# Nanobody substitutions at the interface with a CENP-V/GFA domain

The target is a CENP-V/GFA domain-containing protein from Venturiales.

Target sequence: MPESKTYTGGCHCGANKFSIPISPPLDSPEQNLMNCNCSICARNGYIFIFTSEDAFDWKSGGFSSMTEYKFKTGKFKHYFCPTCGTSVCVNAEGMGVGLNVRTIDDIDVGSLKITKTYDGKSI

Starting nanobody, numbered sequentially rather than by an antibody scheme: QVQLQESGGGLVQAGGSLRLSCAASGRTDSVYGYGWFRQAPGKEREFVAAVEVDRGYTYYADSVKGRFTISRDNAKNTVFLQMNSLKPEDTAVYYCAGKRESGGGFLDDTMDYWGKGTQVTVSS

Backbone model:
Amino acid sequence: MPESKTYTGGCHCGANKFSIPISPPLDSPEQNLMNCNCSICARNGYIFIFTSEDAFDWKSGGFSSMTEYKFKTGKFKHYFCPTCGTSVCVNAEGMGVGLNVRTIDDIDVGSLKITKTYDGKSI
Amino acid sequence: QVQLQESGGGLVQAGGSLRLSCAASGRTDSVYGYGWFRQAPGKEREFVAAVEVDRGYTYYADSVKGRFTISRDNAKNTVFLQMNSLKPEDTAVYYCAGKRESGGGFLDDTMDYWGKGTQVTVSS
């Protein structure tokens, strides 16, 4: 079985905090982090890891406590904290939930390797 | 190399059930997850359901959530799609697919292996 590491994170104010197992770990050479070139992703600087919504263990708040913004056909549901504005994740039907890794605690985001760019402009 | 073979398609009346099977063979130890996709005539192939091999997490399209269930055999070489409460809109060729890499979601262009498909026809 591939290695798994549990991370914590959330919005800046702490109203929406999670624990989540990620496999392989974020800094693994086998991990495939993704960004997206569409206008909302560009504005927010998302770096994504996609997983099931059931993988989130919400310690406070959660999907129902965040503001949902629908983009494109309504299949892309962006979640941000209404208090501090942190863009936490996107629920994209067949992709699952794309967690913005910038919201994960105690990682060096600058050292992470983005291996794919999703062409969101074209959809 | 992974080969995928679907079975279990057929004709069923609306409200009925079918169970699709996908037999995987070859280097199945390299597979991160399996998915089901479907394509109706004149439409693009669309995501239906997926399951992660190691963690068992499942994913569903909104249109099938609550009606379809994806599962795997404990022997890990067969993927199933239980389809209940079938509607005429579910008529399509159903494809099994396999994905080697984590991340990127279960999209048509991120899947590495495809079966030949099995026809499901739901009559009204």

All structures and binding effects described here are computed, and none has been tested experimentally.

## CDR3 beside target M95

In round 1, the CDR3 substitution F106I is predicted to impair binding severely. Binder F106 only grazes target M95, yet the isoleucine variant cannot be placed reliably on the target. So light a contact does not explain the loss, and the starting design remains the parent sequence.

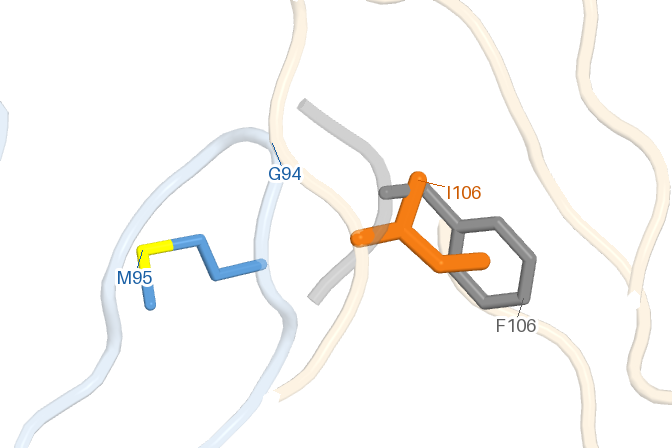
F106I beside target G94 and M95, with the old side chain in gray, the new one in orange and target residues in blue. In every panel, a dashed line is a polar contact in that particular model; the discussion ignores those that don't recur across predictions.

Round 2 tests G105R in CDR3, which is predicted to be tolerated. Glycine skims target F50 and M95, whereas arginine lies against F50 and Y118 and hydrogen-bonds to Y118. Elsewhere, binder T58 gains a backbone hydrogen bond to target S52 and binder K65 a salt bridge to target E53, while binder S102 loses its backbone bond to target N32. The exchange brings no net benefit and is not kept.

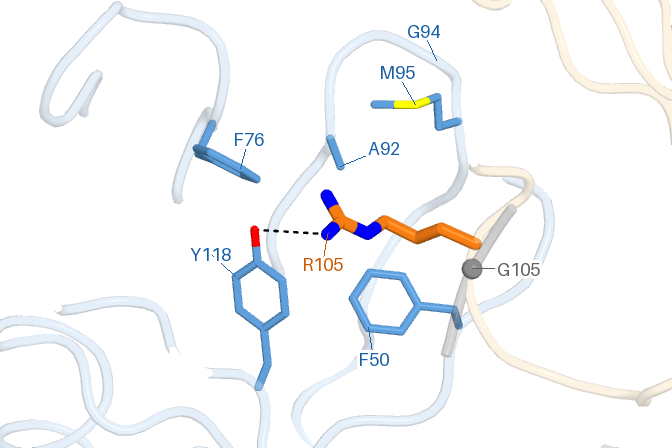
G105R with target F50, F76, M95 and Y118.

## CDR2 along the target's N-terminus and T51–A55

The CDR2 pair R55D/Y57R, in round 3, is expected to reduce affinity sharply. Binder R55 hydrogen-bonds to target T51 and the backbone of P21, and binder Y57 rests on target S52, D54 and A55. The variant has no dependable modeled placement. Aspartate cannot donate arginine's hydrogen bonds, and arginine lacks tyrosine's ring, so either substitution could be responsible.

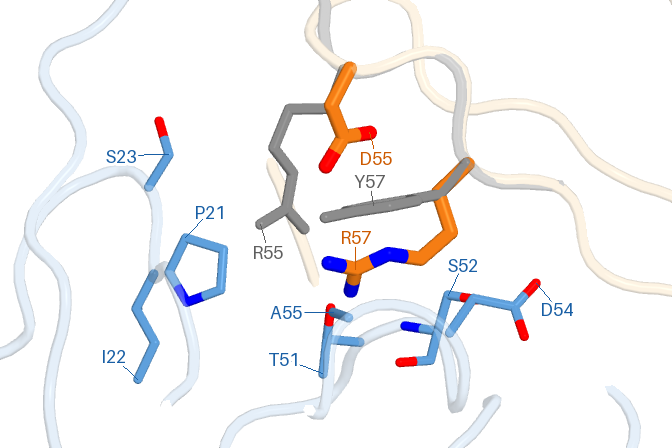
R55D/Y57R overlaid on the parent's pose, near target P21, T51, S52, D54 and A55.

In round 4, D54M in CDR2 leaves predicted binding essentially unchanged. The binder's aspartate contacts target M1, and methionine reaches P2 as well. Binder D62 also gains a salt bridge to target K77, and binder F106 a backbone-to-backbone hydrogen bond with target M95. Added contacts again bring no advantage, and the parent sequence stays.

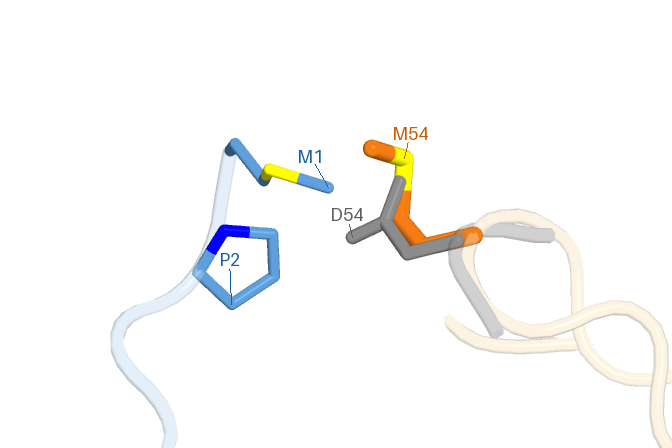
Binder D54M beside target M1 and P2.

Round 5 introduces Y59L in CDR2, which is predicted to be highly damaging. The tyrosine sits against target T51, S52 and G96 and hydrogen-bonds to the S52 backbone. With leucine, no convincing complex emerges, suggesting that a hydrophobic side chain alone does not satisfy this partly polar surface.

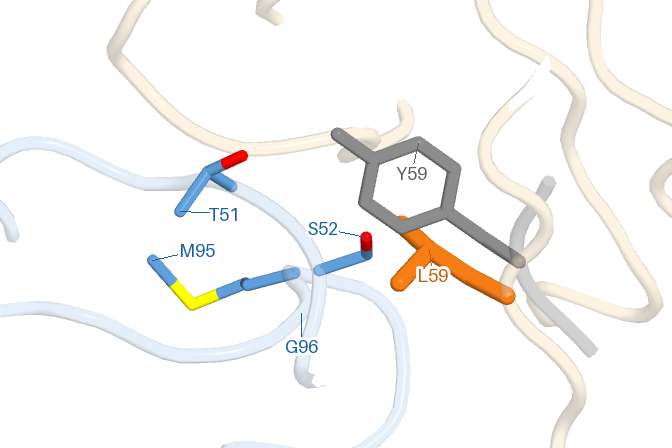
Y59L with target T51, S52, M95 and G96.

Y59F, in round 6, is predicted to diminish binding, though less than leucine does. Phenylalanine keeps the ring but lacks the hydroxyl available to bond with the target S52 backbone, and its placement is also uncertain. Together, the two variants suggest that ring and hydroxyl both contribute.

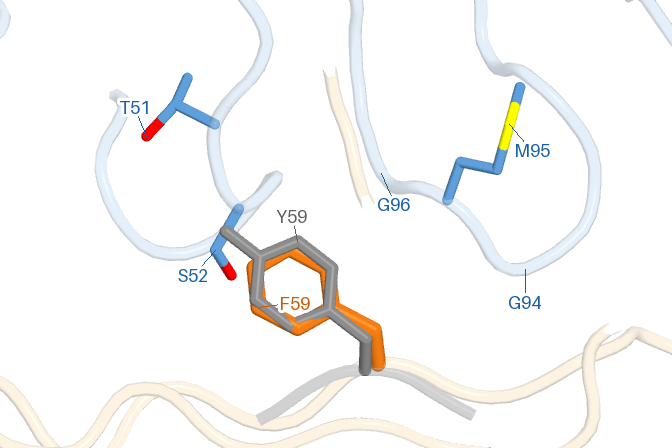
Y59F with target T51, S52 and G94–G96.

Round 7 combines E52D/F106L, spanning CDR2 and CDR3, and is predicted to impair binding greatly. In the parent, binder E52 only brushes target T51, as binder F106 does target M95. The variant yields no trustworthy complex. These marginal contacts do not account for the result, and the two substitutions cannot be separated.

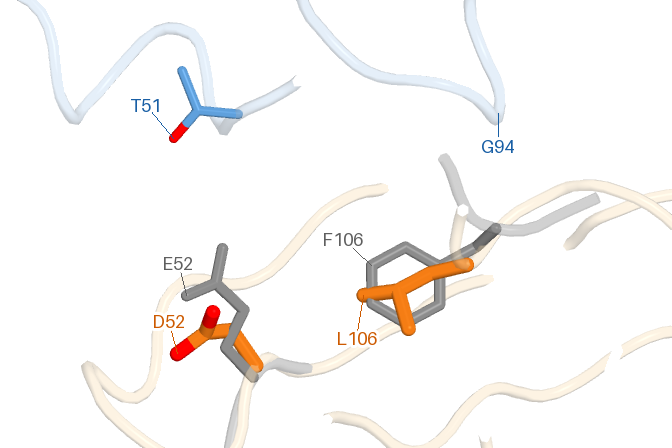
E52D/F106L overlaid on the parent's pose, with target T51 and G94.

With Y57I in CDR2, the round 8 variant is much less likely to bind, by the model. Tyrosine covers target S52, D54 and A55 at the start of a helix, while the isoleucine variant has no well-defined position. A broad, flat ring plausibly fits this surface better than a short, branched side chain.

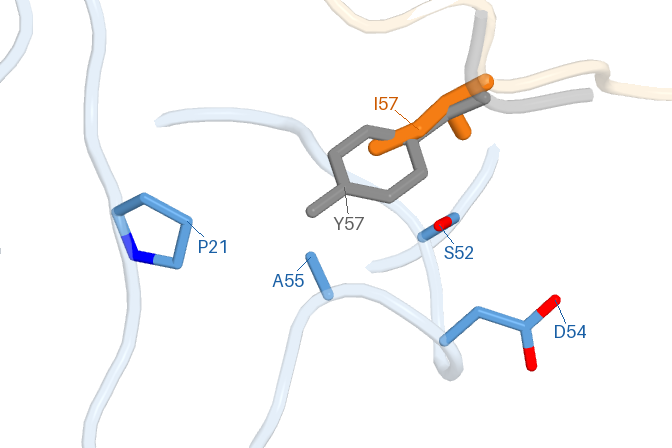
Y57I near target P21, S52, D54 and A55.

## CDR2 and CDR3 around the target's I49–T51 strand

In round 9, the CDR3 substitution L107I is expected to have little effect on affinity. Leucine contacts target M95, and isoleucine keeps that contact and adds target Y118, although binder S102 loses its backbone bond to target N32. The site appears to accept either hydrophobic shape, and leucine is retained.

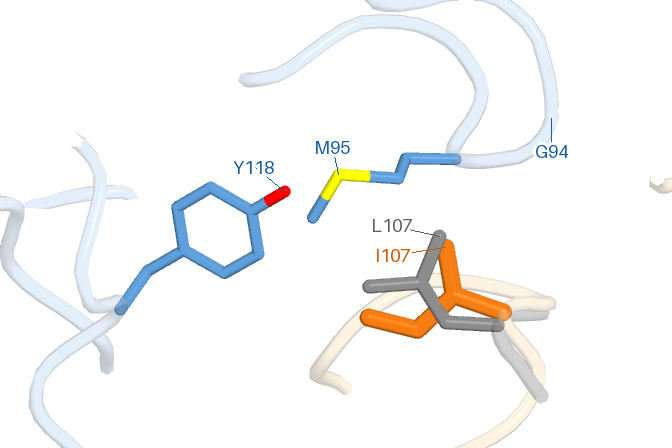
L107I with target G94, M95 and Y118.

Round 10 makes the CDR2 substitution E52K, which is predicted to be very damaging. The glutamate makes only glancing contact with target T51, and the lysine variant cannot be positioned with confidence. Charge reversal might disturb the nanobody's own loops, but the target contacts offer no explanation.

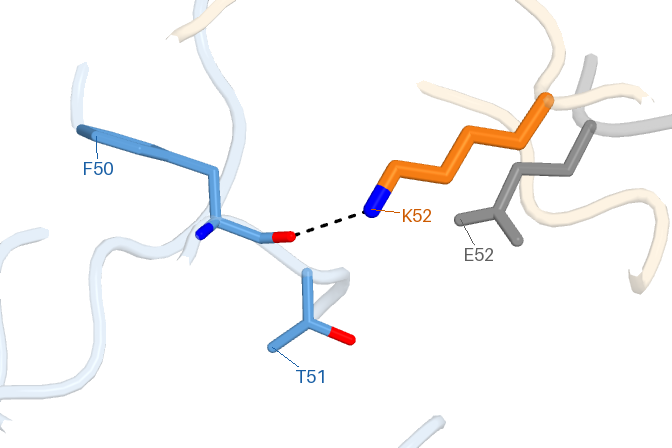
E52K beside target F50 and T51.

Y57H/Y59H, the CDR2 pair in round 11, is predicted to diminish binding substantially. The parent's tyrosines both lie on target S52, with Y59 bonded to its backbone, whereas the variant's arrangement is unresolved. Smaller, more polar histidine rings may cover this patch poorly, although neither position is tested alone with histidine.

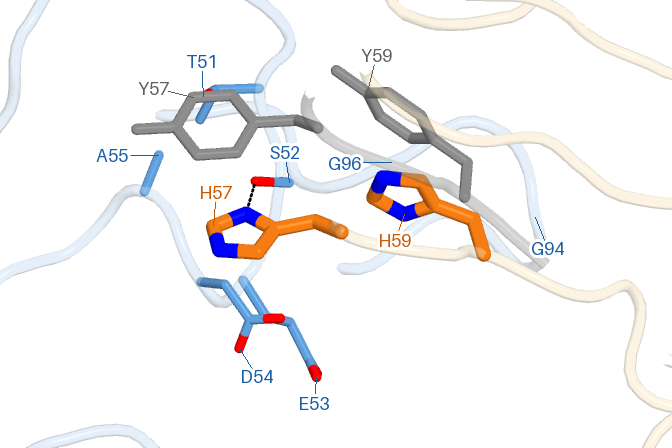
Y57H/Y59H with target T51–A55, G94 and G96.

In round 12, S102M/F106T in CDR3 is expected to reduce affinity markedly. Binder S102 bonds to target N32 through its backbone, and binder F106 lightly touches target M95. No reliable complex is available to show the new contacts. Every variant lacking F106 so far fares badly, which hints at a role in shaping the loop, but S102M may also contribute.

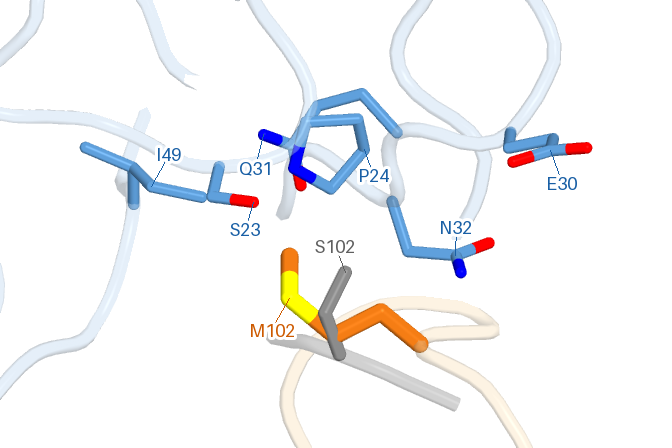
S102M overlaid on the parent's pose, near target S23, Q31, N32 and I49.

Round 13 tests R55F in CDR2, which is predicted to impair binding. A phenylalanine side chain cannot reproduce arginine's hydrogen bonds to target T51 and the P21 backbone, and the variant's binding mode is uncertain. As with the aspartate in round 3, the result fits a need for a hydrogen-bond donor here. The parent sequence is still the starting design.

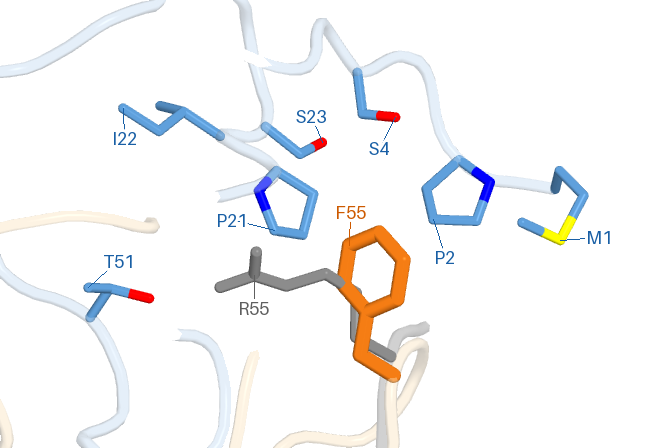
R55F with target M1, P2, P21–S23 and T51.

## The patches at target M1 and N32

D54F/G103T, spanning CDR2 and CDR3 in round 14, is predicted to boost binding strongly. Binder F54 lies against target M1 and P2, where aspartate reaches only M1. Binder G103 scarcely meets target N32, whereas threonine hydrogen-bonds to the N32 backbone and contacts N32, M34 and K116. Binder D109 gains contact with target Y118. The bond from binder S102 to target N32 is lost, as is the packing of binder D62 against the like-charged target E93.

Threonine's hydroxyl and methyl groups seem suited to a mixed polar and nonpolar patch. D54M reaches the same residues as F54 without benefit, which hints at a role for T103, but neither substitution is isolated. Both enter the parent sequence.

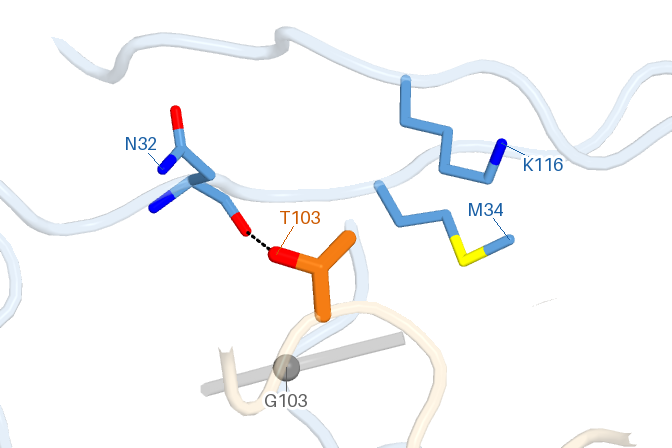
G103T with target N32, M34 and K116.

In round 15, the CDR2 pair F54I/T58Y is predicted to be damaging relative to this new parent. Isoleucine keeps the contact with target M1 but loses P2. Binder T58 grazes target S52 and D54, and the larger tyrosine grazes only S52. Reduced coverage of the target's N-terminus or poorly accommodated bulk at binder position 58 could explain the decline, and neither substitution is kept.

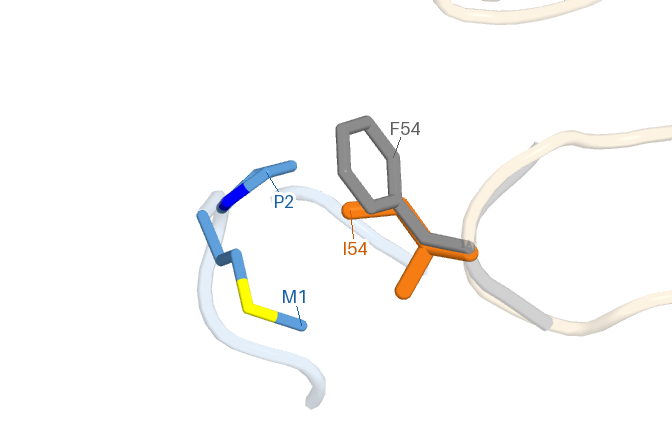
F54I beside target M1 and P2.

## CDR3 near target K116 and Y118

Round 16 introduces L107M in CDR3, which is expected to enhance affinity. In the current parent, leucine already contacts target F50, F76, M95 and Y118, and methionine has the same partners. Binder T103 no longer packs against target N32, nor binder D109 against target Y118. The contacts therefore do not explain the gain, although flexible methionine may fit this largely aromatic cluster more comfortably. L107M is carried forward.

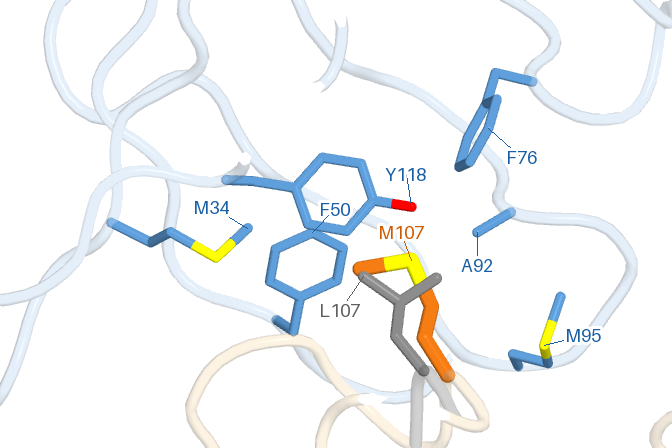
L107M among target F50, F76, M95 and Y118.

With T103P/T110S in CDR3, the round 17 variant is far less likely to bind, by the model. Proline touches target N32 but loses threonine's hydrogen bond to that backbone and its contacts with target M34 and K116. Binder S110, like T110, only skims target K116. Also lost are the salt bridge from binder E44 to target K75 and the packing of binder F106 and M107 against target M95 and F76, respectively. Proline donates no hydrogen bond and may distort the loop, but a contribution from T110S cannot be excluded. The parent sequence is retained.

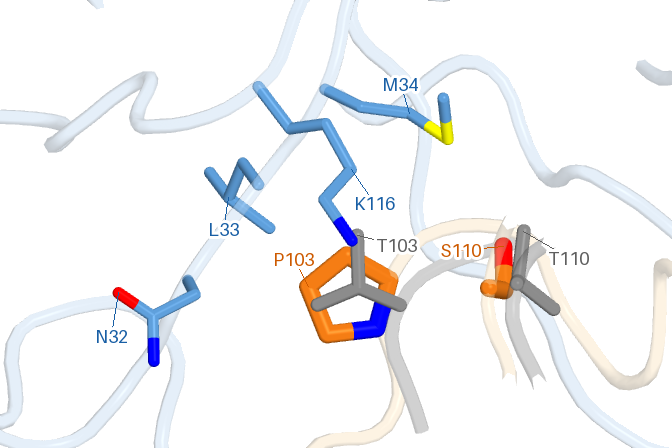
T103P/T110S with target N32, L33, M34 and K116.

## The whole interface

The best design carries D54F/G103T/L107M and is predicted to bind far better than the starting nanobody, with moderate confidence in its modeled interface.

Final sequence: QVQLQESGGGLVQAGGSLRLSCAASGRTDSVYGYGWFRQAPGKEREFVAAVEVFRGYTYYADSVKGRFTISRDNAKNTVFLQMNSLKPEDTAVYYCAGKRESTGGFMDDTMDYWGKGTQVTVSS

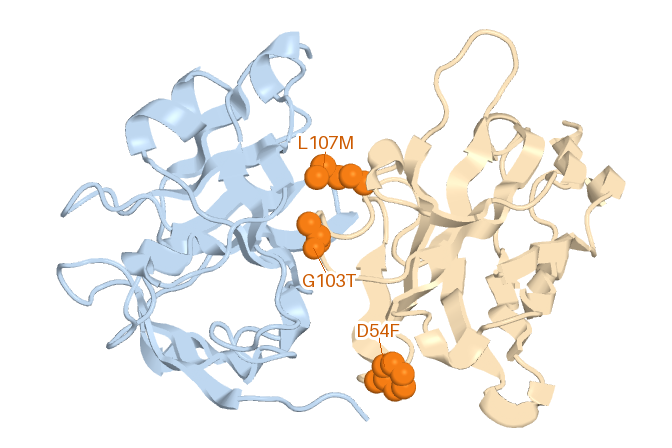
The final complex, with the target in pale blue, the binder in pale orange and the side chains changed by D54F/G103T/L107M as orange spheres.

In CDR2, the predictions favor a hydrogen-bond donor, R55, facing target P21 and T51, and tyrosines at binder positions 57 and 59 around target S52, with the Y59 hydroxyl intact. They favor F54 against target M1 and P2 together with a small hydrogen-bonding residue, T103, at target N32, a benefit established only for the pair. In CDR3 they also favor keeping F106 beside target M95 and placing a hydrophobic residue at position 107, preferably methionine, against target F50, F76, M95 and Y118.

Supporting contacts in the final model, none tested by substitution, include binder F47 against target G94 and M95 and a hydrogen bond from binder E101 to target N32. The binder's framework residues E44, D62 and K65 form salt bridges with target K75, K77 and E53, respectively.

The predictions disfavor replacing binder R55, Y57, Y59 or F106, reversing the charge of E52, and introducing F54I/T58Y or T103P/T110S. E52 and F106 show that a residue with little initial target contact can still matter to predicted binding, while G105R and D54M show that extra contacts alone need not improve it.